A binder for the cyclin-dependent kinases regulatory subunit from Dikarya faces a chemically mixed site. Strands and neighbouring loops present histidines and tyrosines alongside aliphatic side chains, acidic groups and stretches of accessible backbone. The problem is to cover the nonpolar surface while offering new partners to the polar groups that lose their water. All the structures and binding effects described here are computed, and none has been measured.

The target sequence is: MADMYSRRNKKPRLLTEAERERLEEFLEHIHYSARYSDDENEYRHVQLPKQMLKIIPKDYFDPSTGTLKLLWEEEWRGIGITQSLGWEHYEVHEPEPHILLFKRPINYQPPVHDQ

The starting design, a minibinder of 88 residues, is: QVTVSKNGLFFEAVGTVGGINVNLTVDLTDEDKPAVYLFLPKGKKLSKKKEKKFAKASKELAKALKKVRNDPEKVKKLMEDLLKELDQ

The two are predicted to dock like this:
């Protein structure tokens, strides 16, 4: 209960058009890892170029740690991370704050109307 | 096996260490500071012995990467050797 509030914005914070435009030059430099799994989930990490962190709005960062919050899907898609449905940003990698850790259930099936 | 990103600067080897599926990532975007990361599934940890081995081996790999970064096959080989060393 407390973990969700302390780790995510209460509601998705959407980027303004100007904020989105400032991030566009970094999108081609985002790295999407190969996947790995255990019996329950598949995992991947996404590395943002470190310069990109300087442009991402401060509302996306935890002021007590200075690292990214856990982002809602609308938020990480809004900053430019592009991946299929079902991925959840589940962990902030404190030693490497520009790396986001994602998981998805191993048997995930997307909704029928999701293209 | 080891995969390489489109820009040639990220190398990844997915393998098993101590029965745990891991992703070993090499990031060459900074010519002066090659980075080596090991990612594990949520909640998994290496033994203390293997963690110490990784800390030492990753430092040695980072130094070697400065010299071989333009030879993808050597980078791949070094990464494969690191995973083998960790699993012993």
């Amino acid at each position: 209960m407390a973990d969700m509030y302390s780790r995510r914005n209460k509601k998705p914070r959407l980027l303004t058009e100007a904020e989105r435009e400032r991030l566009e030059e970094f999108l081609e430099h985002i790295h999407y890892s190969a996947r790995y799994s255990d019996d329950e989930n598949e995992y991947r990490h996404v590395q943002l170029p470190k310069q990109m962190l300087k442009i991402i709005p401060k509302d996306y960062f935890d002021p007590s740690t200075g690292t990214l919050k856990l982002l809602w899907e609308e938020e990480w898609r809004g900053i430019g991370i592009t991946q299929s449905l079902g991925w959840e940003h589940y962990e902030v990698h404190e030693p490497e704050p520009h790396i986001l850790l994602f998981k998805r259930p191993i048997n995930y099936q997307p909704p029928v109307h999701d293209q | 096996q080891v995969t390489v990103s489109k820009n040639g600067l990220f190398f990844e080897a997915v393998g098993t260490v101590g029965g745990i599926n891991v992703n070993l990532t090499v990031d060459l975007t900074d010519e002066d500071k090659p980075a080596v990361y090991l990612f594990l599934p949520k909640g998994k940890k290496l033994s203390k012995k293997k963690e110490k081995k990784f800390a030492k081996a990753s430092k040695e790999l980072a130094k070697a990467l400065k010299k071989v970064r333009n030879d993808p096959e050597k980078v791949k080989k070094l990464m494969e050797d690191l995973l083998k060393e960790l699993d012993q």

Each mutant is built on, and compared with, the best design so far, which we call the reference. At the outset this is the starting design.

We begin with isoleucine in place of Thr25, in the binder's third strand, which is predicted to weaken binding greatly. In the reference, the threonine forms a hydrogen bond with target His45, whereas the mutant cannot be placed on the target with confidence. Both side chains branch at the beta carbon, but isoleucine is larger and has no hydroxyl. It probably removes the histidine's polar partner and crowds the same spot with hydrocarbon. Thr25 stays.

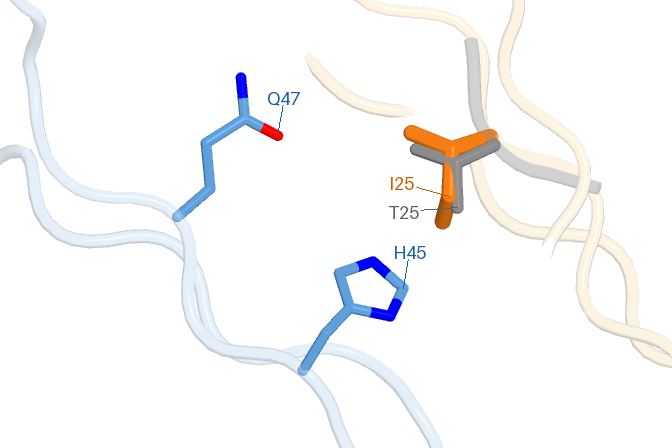
Isoleucine (orange) in place of binder Thr25 (gray), with target His45 and Gln47 in blue. These views use one predicted model apiece and draw its polar contacts as dashes; the discussion ignores those that don't recur across predictions.

With asparagine in place of Ser5, in the binder's first strand, predicted affinity is about the same. Serine only grazes target His31, and asparagine does likewise. Exchanging one small polar group for another at the fringe of the interface seems to matter little, and the reference keeps its serine.

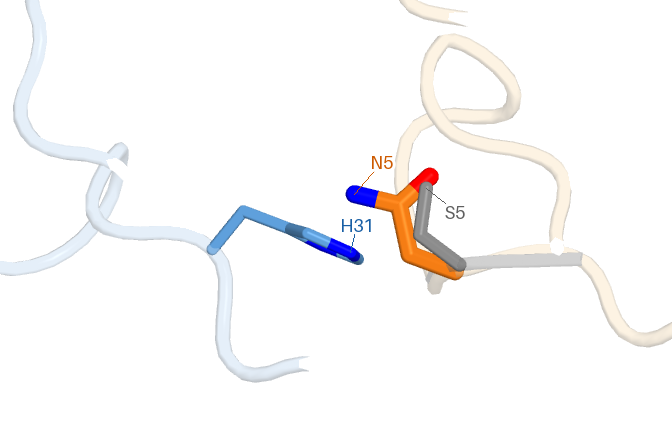
Asparagine in place of binder Ser5, shown with target His31.

The mutant with arginine in place of Pro41, in a binder loop, ranks far worse. The proline rests against target Tyr36, Asp38 and Tyr43, and with arginine there is no dependable model of the complex. One might expect a salt bridge to the target's aspartate, but a nearby opposite charge does not guarantee one. Proline offers a compact ring that suits aromatic neighbours, and it restrains the backbone. A long, flexible cation likely sacrifices both advantages, and the replacement is dropped.

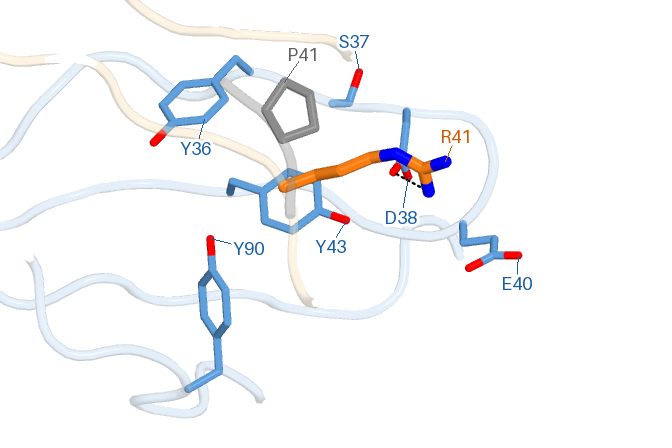
Arginine in place of binder Pro41, with target residues including Tyr36, Asp38, Tyr43 and Tyr90.

Histidine in place of Phe39, in the binder's fourth strand, makes the modelled interaction much weaker. The phenyl ring lies among target Tyr36, His45, His93, Ile99 and Leu101, a patch of rings and aliphatic groups. The mutant has no convincing bound arrangement. Histidine is aromatic too, but it is smaller and its nitrogens are costly to bury without partners, which suggests that this patch asks for more than a flat ring. Phe39 is retained.

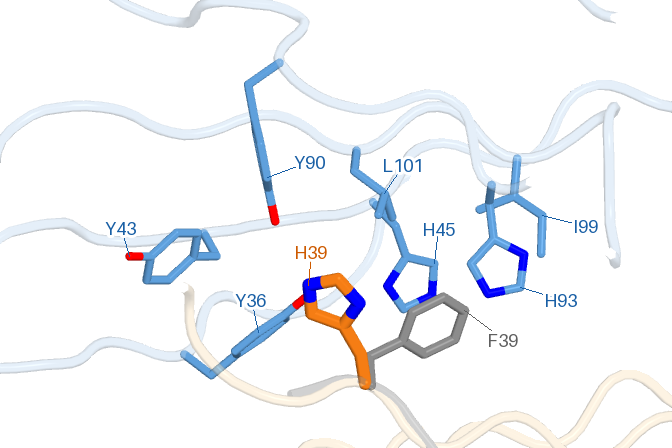
Histidine in place of binder Phe39, overlaid on the reference pose among target residues including Tyr36, His45, His93, Ile99 and Leu101.

In the binder's second strand, aspartate in place of Phe10 gives a far lower predicted affinity. Phenylalanine lies against target His31 and Gln47, while the position of the aspartate mutant on the target is uncertain. A short carboxylate cannot cover the surface that a ring covers, and it holds its water tightly. Either property could account for the loss, and the reference is unchanged.

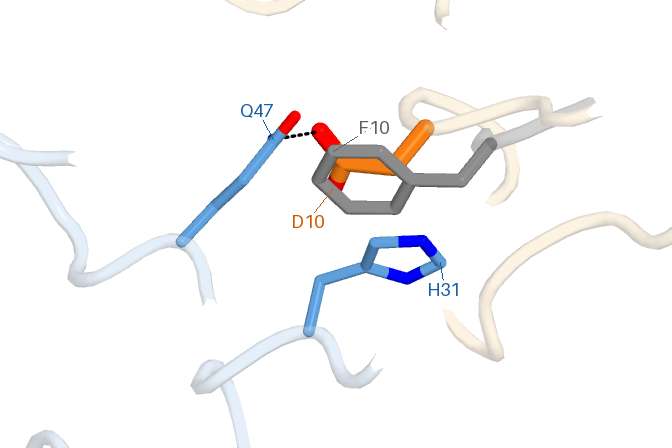
Aspartate in place of binder Phe10, with target His31 and Gln47.

Leucine in place of Glu12, on the same binder strand, is predicted to weaken binding severely. The glutamate hydrogen-bonds to target His31 and to the backbone of target Ala34, and it also leans on Ser33 between them. No reliable complex emerges with leucine. A hydrocarbon side chain cannot make these hydrogen bonds, so the likely cost is polar groups in the target loop left without a partner. Leucine is not kept.

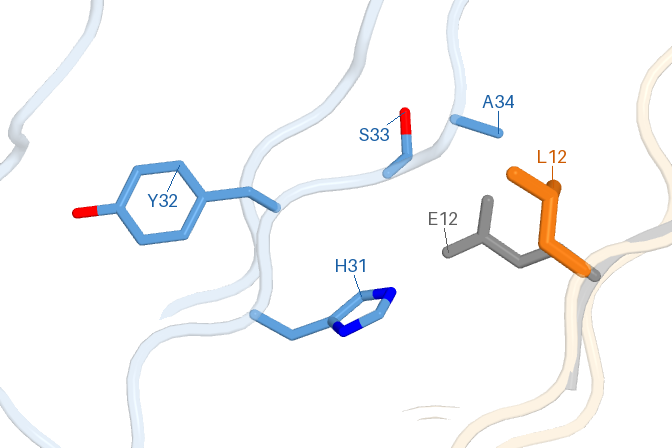
Leucine in place of binder Glu12, overlaid on the reference pose beside target His31, Tyr32, Ser33 and Ala34.

With arginine in place of Phe10, the binder ranks worse. The model no longer settles confidently on a bound position, so we cannot tell whether anything substitutes for the ring's contact with target His31 and Gln47. The penalty is milder than with aspartate, perhaps because arginine's long chain and flat guanidinium offer more surface for packing. Still, neither charge matches the neutral ring, which remains in the reference.

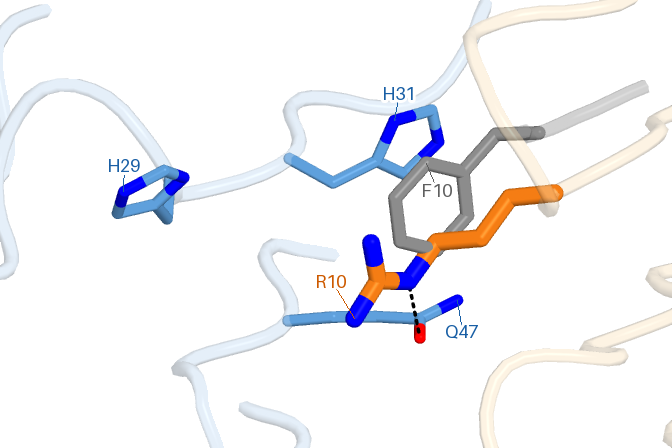
Arginine in place of binder Phe10, with target His29, His31 and Gln47.

Histidine in place of Tyr37, in the binder's fourth strand, is predicted to strengthen binding. Tyrosine sits against target Glu96 and Ile99. Histidine gives up the isoleucine contact, stays against the glutamate and adds a hydrogen bond to it. The shorter ring plausibly puts an NH donor where the carboxylate can use it. Compare binder position 39, where histidine meets more hydrophobic surroundings: the value of a side chain depends on its neighbours. This mutant becomes the reference.

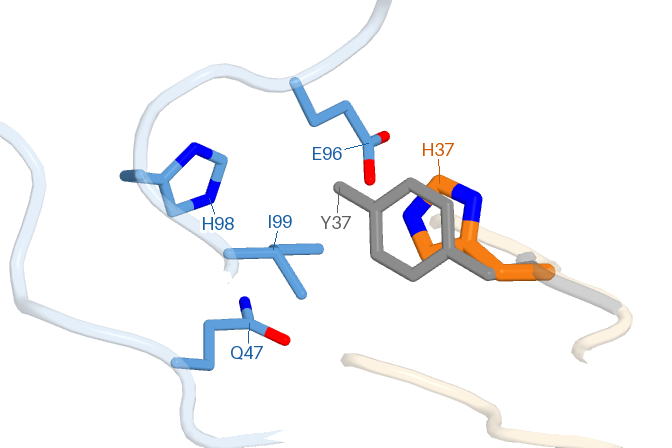
Histidine in place of binder Tyr37, with target Gln47, Glu96, His98 and Ile99.

On this background, histidine in place of binder Phe10 lowers predicted affinity. The new ring still meets target His31 but no longer lies against target Gln47. Elsewhere, the hydrogen bond from binder Thr25 to target His45 disappears, so the effect reaches beyond the replaced residue. Taken with aspartate and arginine, the result suggests that position 10 prefers a broad, nonpolar face. Phenylalanine stays.

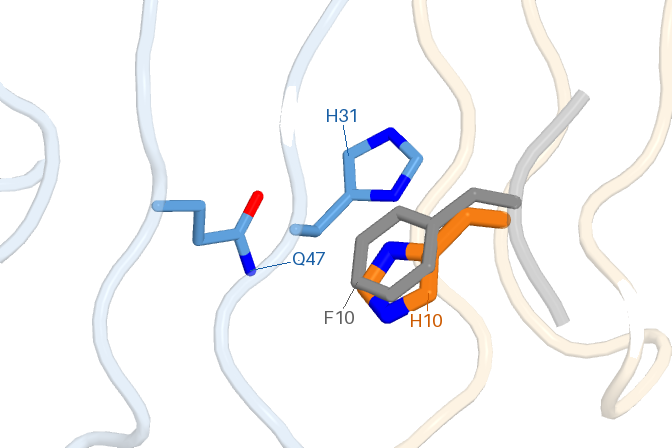
Histidine in place of binder Phe10, with target His31 and Gln47.

With proline in place of Val14, in the binder's second strand, the modelled interaction gets weaker. Valine only brushes target Ala34, Arg35 and Tyr36, and proline makes no consistent contact with the target. Again, binder Thr25 loses its hydrogen bond to target His45. Proline lacks a backbone NH and fits poorly in most strands, so a distortion of the sheet may matter more than the loss of such light contacts. The reference keeps valine.

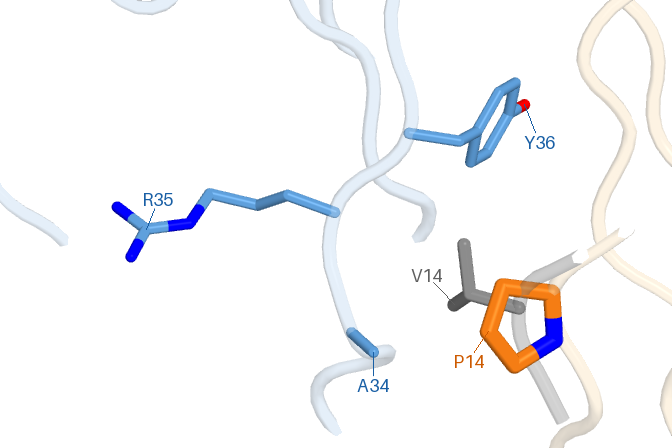
Proline in place of binder Val14, with target Ala34, Arg35 and Tyr36.

Leucine in place of binder Phe39 ranks far worse. Where phenylalanine spans target Tyr36, His45, His93, Ile99 and Leu101, the leucine mutant yields no trustworthy docking geometry. Leucine preserves hydrophobicity, much as histidine preserves aromaticity, and neither is enough. The patch appears to need size, flatness and nonpolar character together, and Phe39 is left as it is.

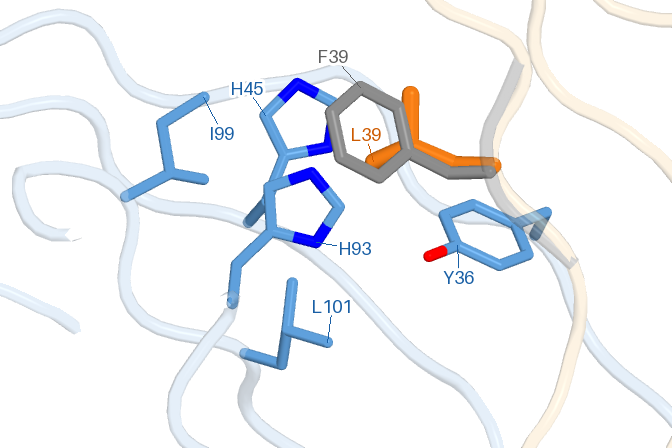
Leucine in place of binder Phe39, overlaid on the reference pose with target Tyr36, His45, His93, Ile99 and Leu101.

For aspartate in place of binder Glu12, predicted affinity is higher. The hydrogen bonds to target His31 and the Ala34 backbone survive, as does the contact with target Ser33, and the residue now also fits against Ala34. In addition, binder Thr25 comes to rest against target His45. Aspartate carries the same carboxylate on a chain shorter by one methylene, which may let the surfaces approach more closely and leaves less flexibility to lose on binding. Asp12 joins His37 in the reference.

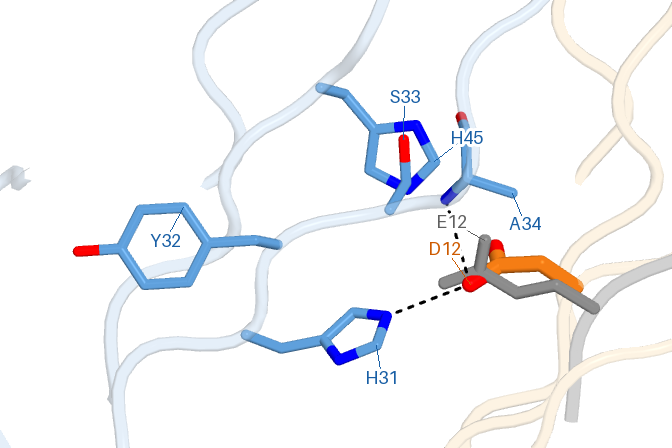
Aspartate in place of binder Glu12, with target His31, Tyr32, Ser33, Ala34 and His45.

Alanine in place of Leu40, in a binder loop, makes the modelled interaction stronger. Both residues have only glancing contact with target Tyr36 and Tyr90, so the direct contacts do not explain the gain. Elsewhere, binder Asn21 now lies against target Tyr36, while binder Thr25 loses its close packing with target His45 but keeps the hydrogen bond. Removing bulk between binder Phe39 and Pro41 may allow the interface to settle a little differently. Ala40 is carried forward.

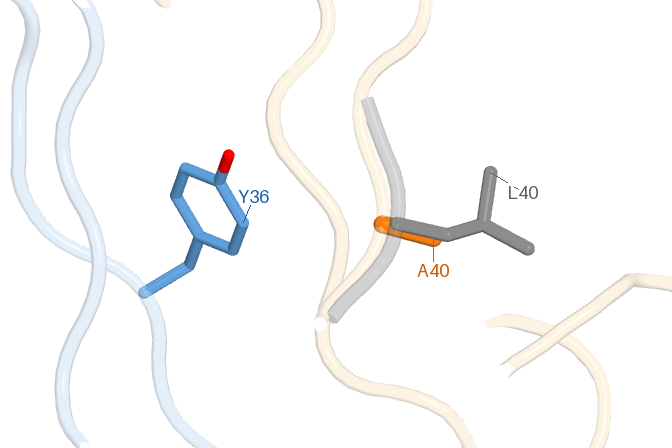
Alanine in place of binder Leu40, shown with target Tyr36.

Glutamine in place of Asn7, in the binder's first strand, leaves the ranking essentially unchanged. Asparagine skims target His31, and the longer amide also reaches target Tyr32, but just as lightly. As at binder position 5, a conservative change at the rim creates no firm interaction. The reference retains Asn7.

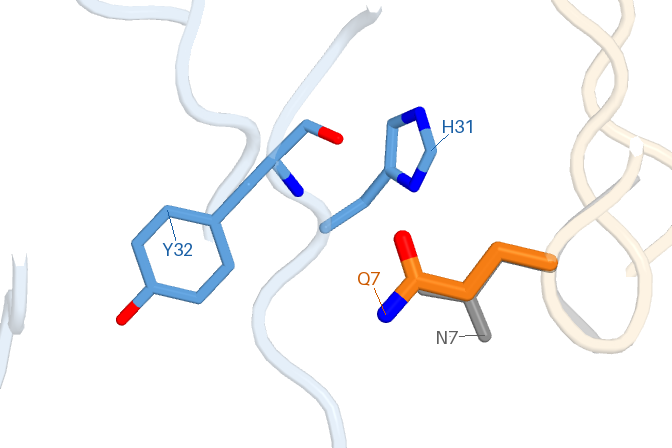
Glutamine in place of binder Asn7, with target His31 and Tyr32.

Phenylalanine in place of binder Val14 is predicted to weaken binding sharply. In the current reference, valine sits against target Tyr36, and phenylalanine does so too. The losses are among its neighbours. Binder Asp12 no longer hydrogen-bonds to target His31, binder Asn21 loses its packing with target Tyr36, and binder Asn23 loses its hydrogen bond to the backbone of target Ala34. The large ring probably wedges the sheet away from the target loop, keeping its own contact at the expense of others. Val14 stays.

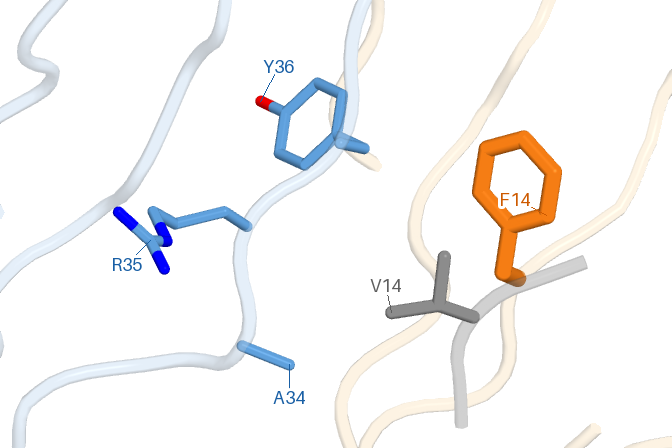
Phenylalanine in place of binder Val14, with target Ala34, Arg35 and Tyr36.

With threonine in place of binder Phe39, predicted affinity is much lower. The binder adopts a different pose, in which threonine merely grazes target Ser37, and the ring's contacts with target Tyr36, His45, His93, Ile99 and Leu101 are gone. A small, polar side chain presumably cannot fill that patch. Together with histidine and leucine, this supports the view that the phenyl ring anchors the binder's orientation. The replacement is discarded.

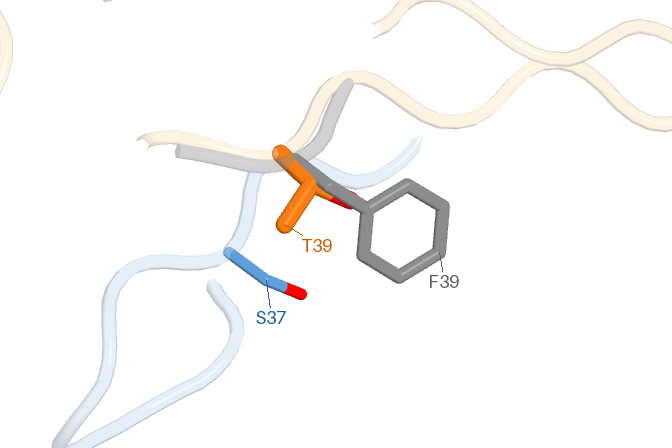
Threonine in place of binder Phe39, with the reference binder overlaid on the mutant's pose and target Ser37 drawn.

The best design overall combines histidine in place of Tyr37, aspartate in place of Glu12 and alanine in place of Leu40. It ranks far better than the starting design, and its interface is predicted with confidence.

Its sequence is: QVTVSKNGLFFDAVGTVGGINVNLTVDLTDEDKPAVHLFAPKGKKLSKKKEKKFAKASKELAKALKKVRNDPEKVKKLMEDLLKELDQ

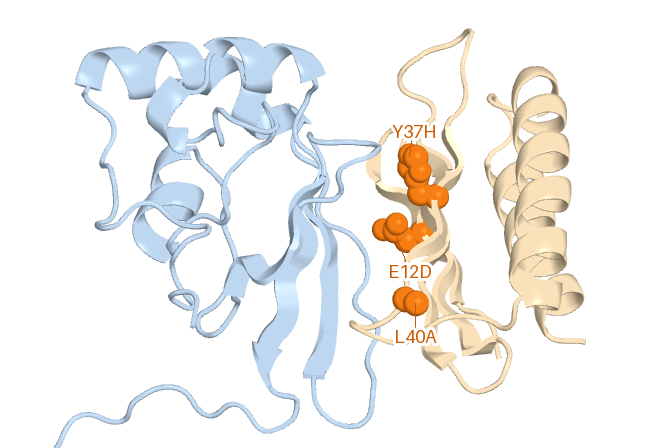
The whole final complex, with the target in pale blue, the binder in pale orange and the replaced side chains of Asp12, His37 and Ala40 as orange spheres.

For this target, the predictions favor a binder that joins nonpolar anchors to a band of short polar side chains. Phenylalanine is preferred at binder position 39, over the patch formed by target Tyr36, His45, His93, Ile99 and Leu101, and at position 10, against target His31 and Gln47. Proline suits position 41, beside target Tyr36, Asp38 and Tyr43. In the polar band, position 12 does best with a short carboxylate directed at target His31 and the Ala34 backbone, and position 25 with a small hydroxyl-bearing residue for target His45. Binder Asn21, Asn23 and Asp27 hydrogen-bond to the target's Ser37 backbone, Ala34 backbone and Gln47, respectively, and binder Lys42 lies against target Tyr43 and Tyr90, although no mutant tests these residues.

The predictions also prefer histidine to tyrosine at binder position 37, next to target Glu96. Its hydrogen bond is absent from the final model, where only the packing remains, so that bond may not be the whole reason. Modest size is favored at positions 14 and 40, with valine and alanine respectively. The changes to avoid, on the same computed evidence, are smaller or more polar substitutes for Phe39, charged or polar ones for Phe10, aliphatic side chains at positions 12 and 25, arginine at 41, and proline or a bulky ring at 14.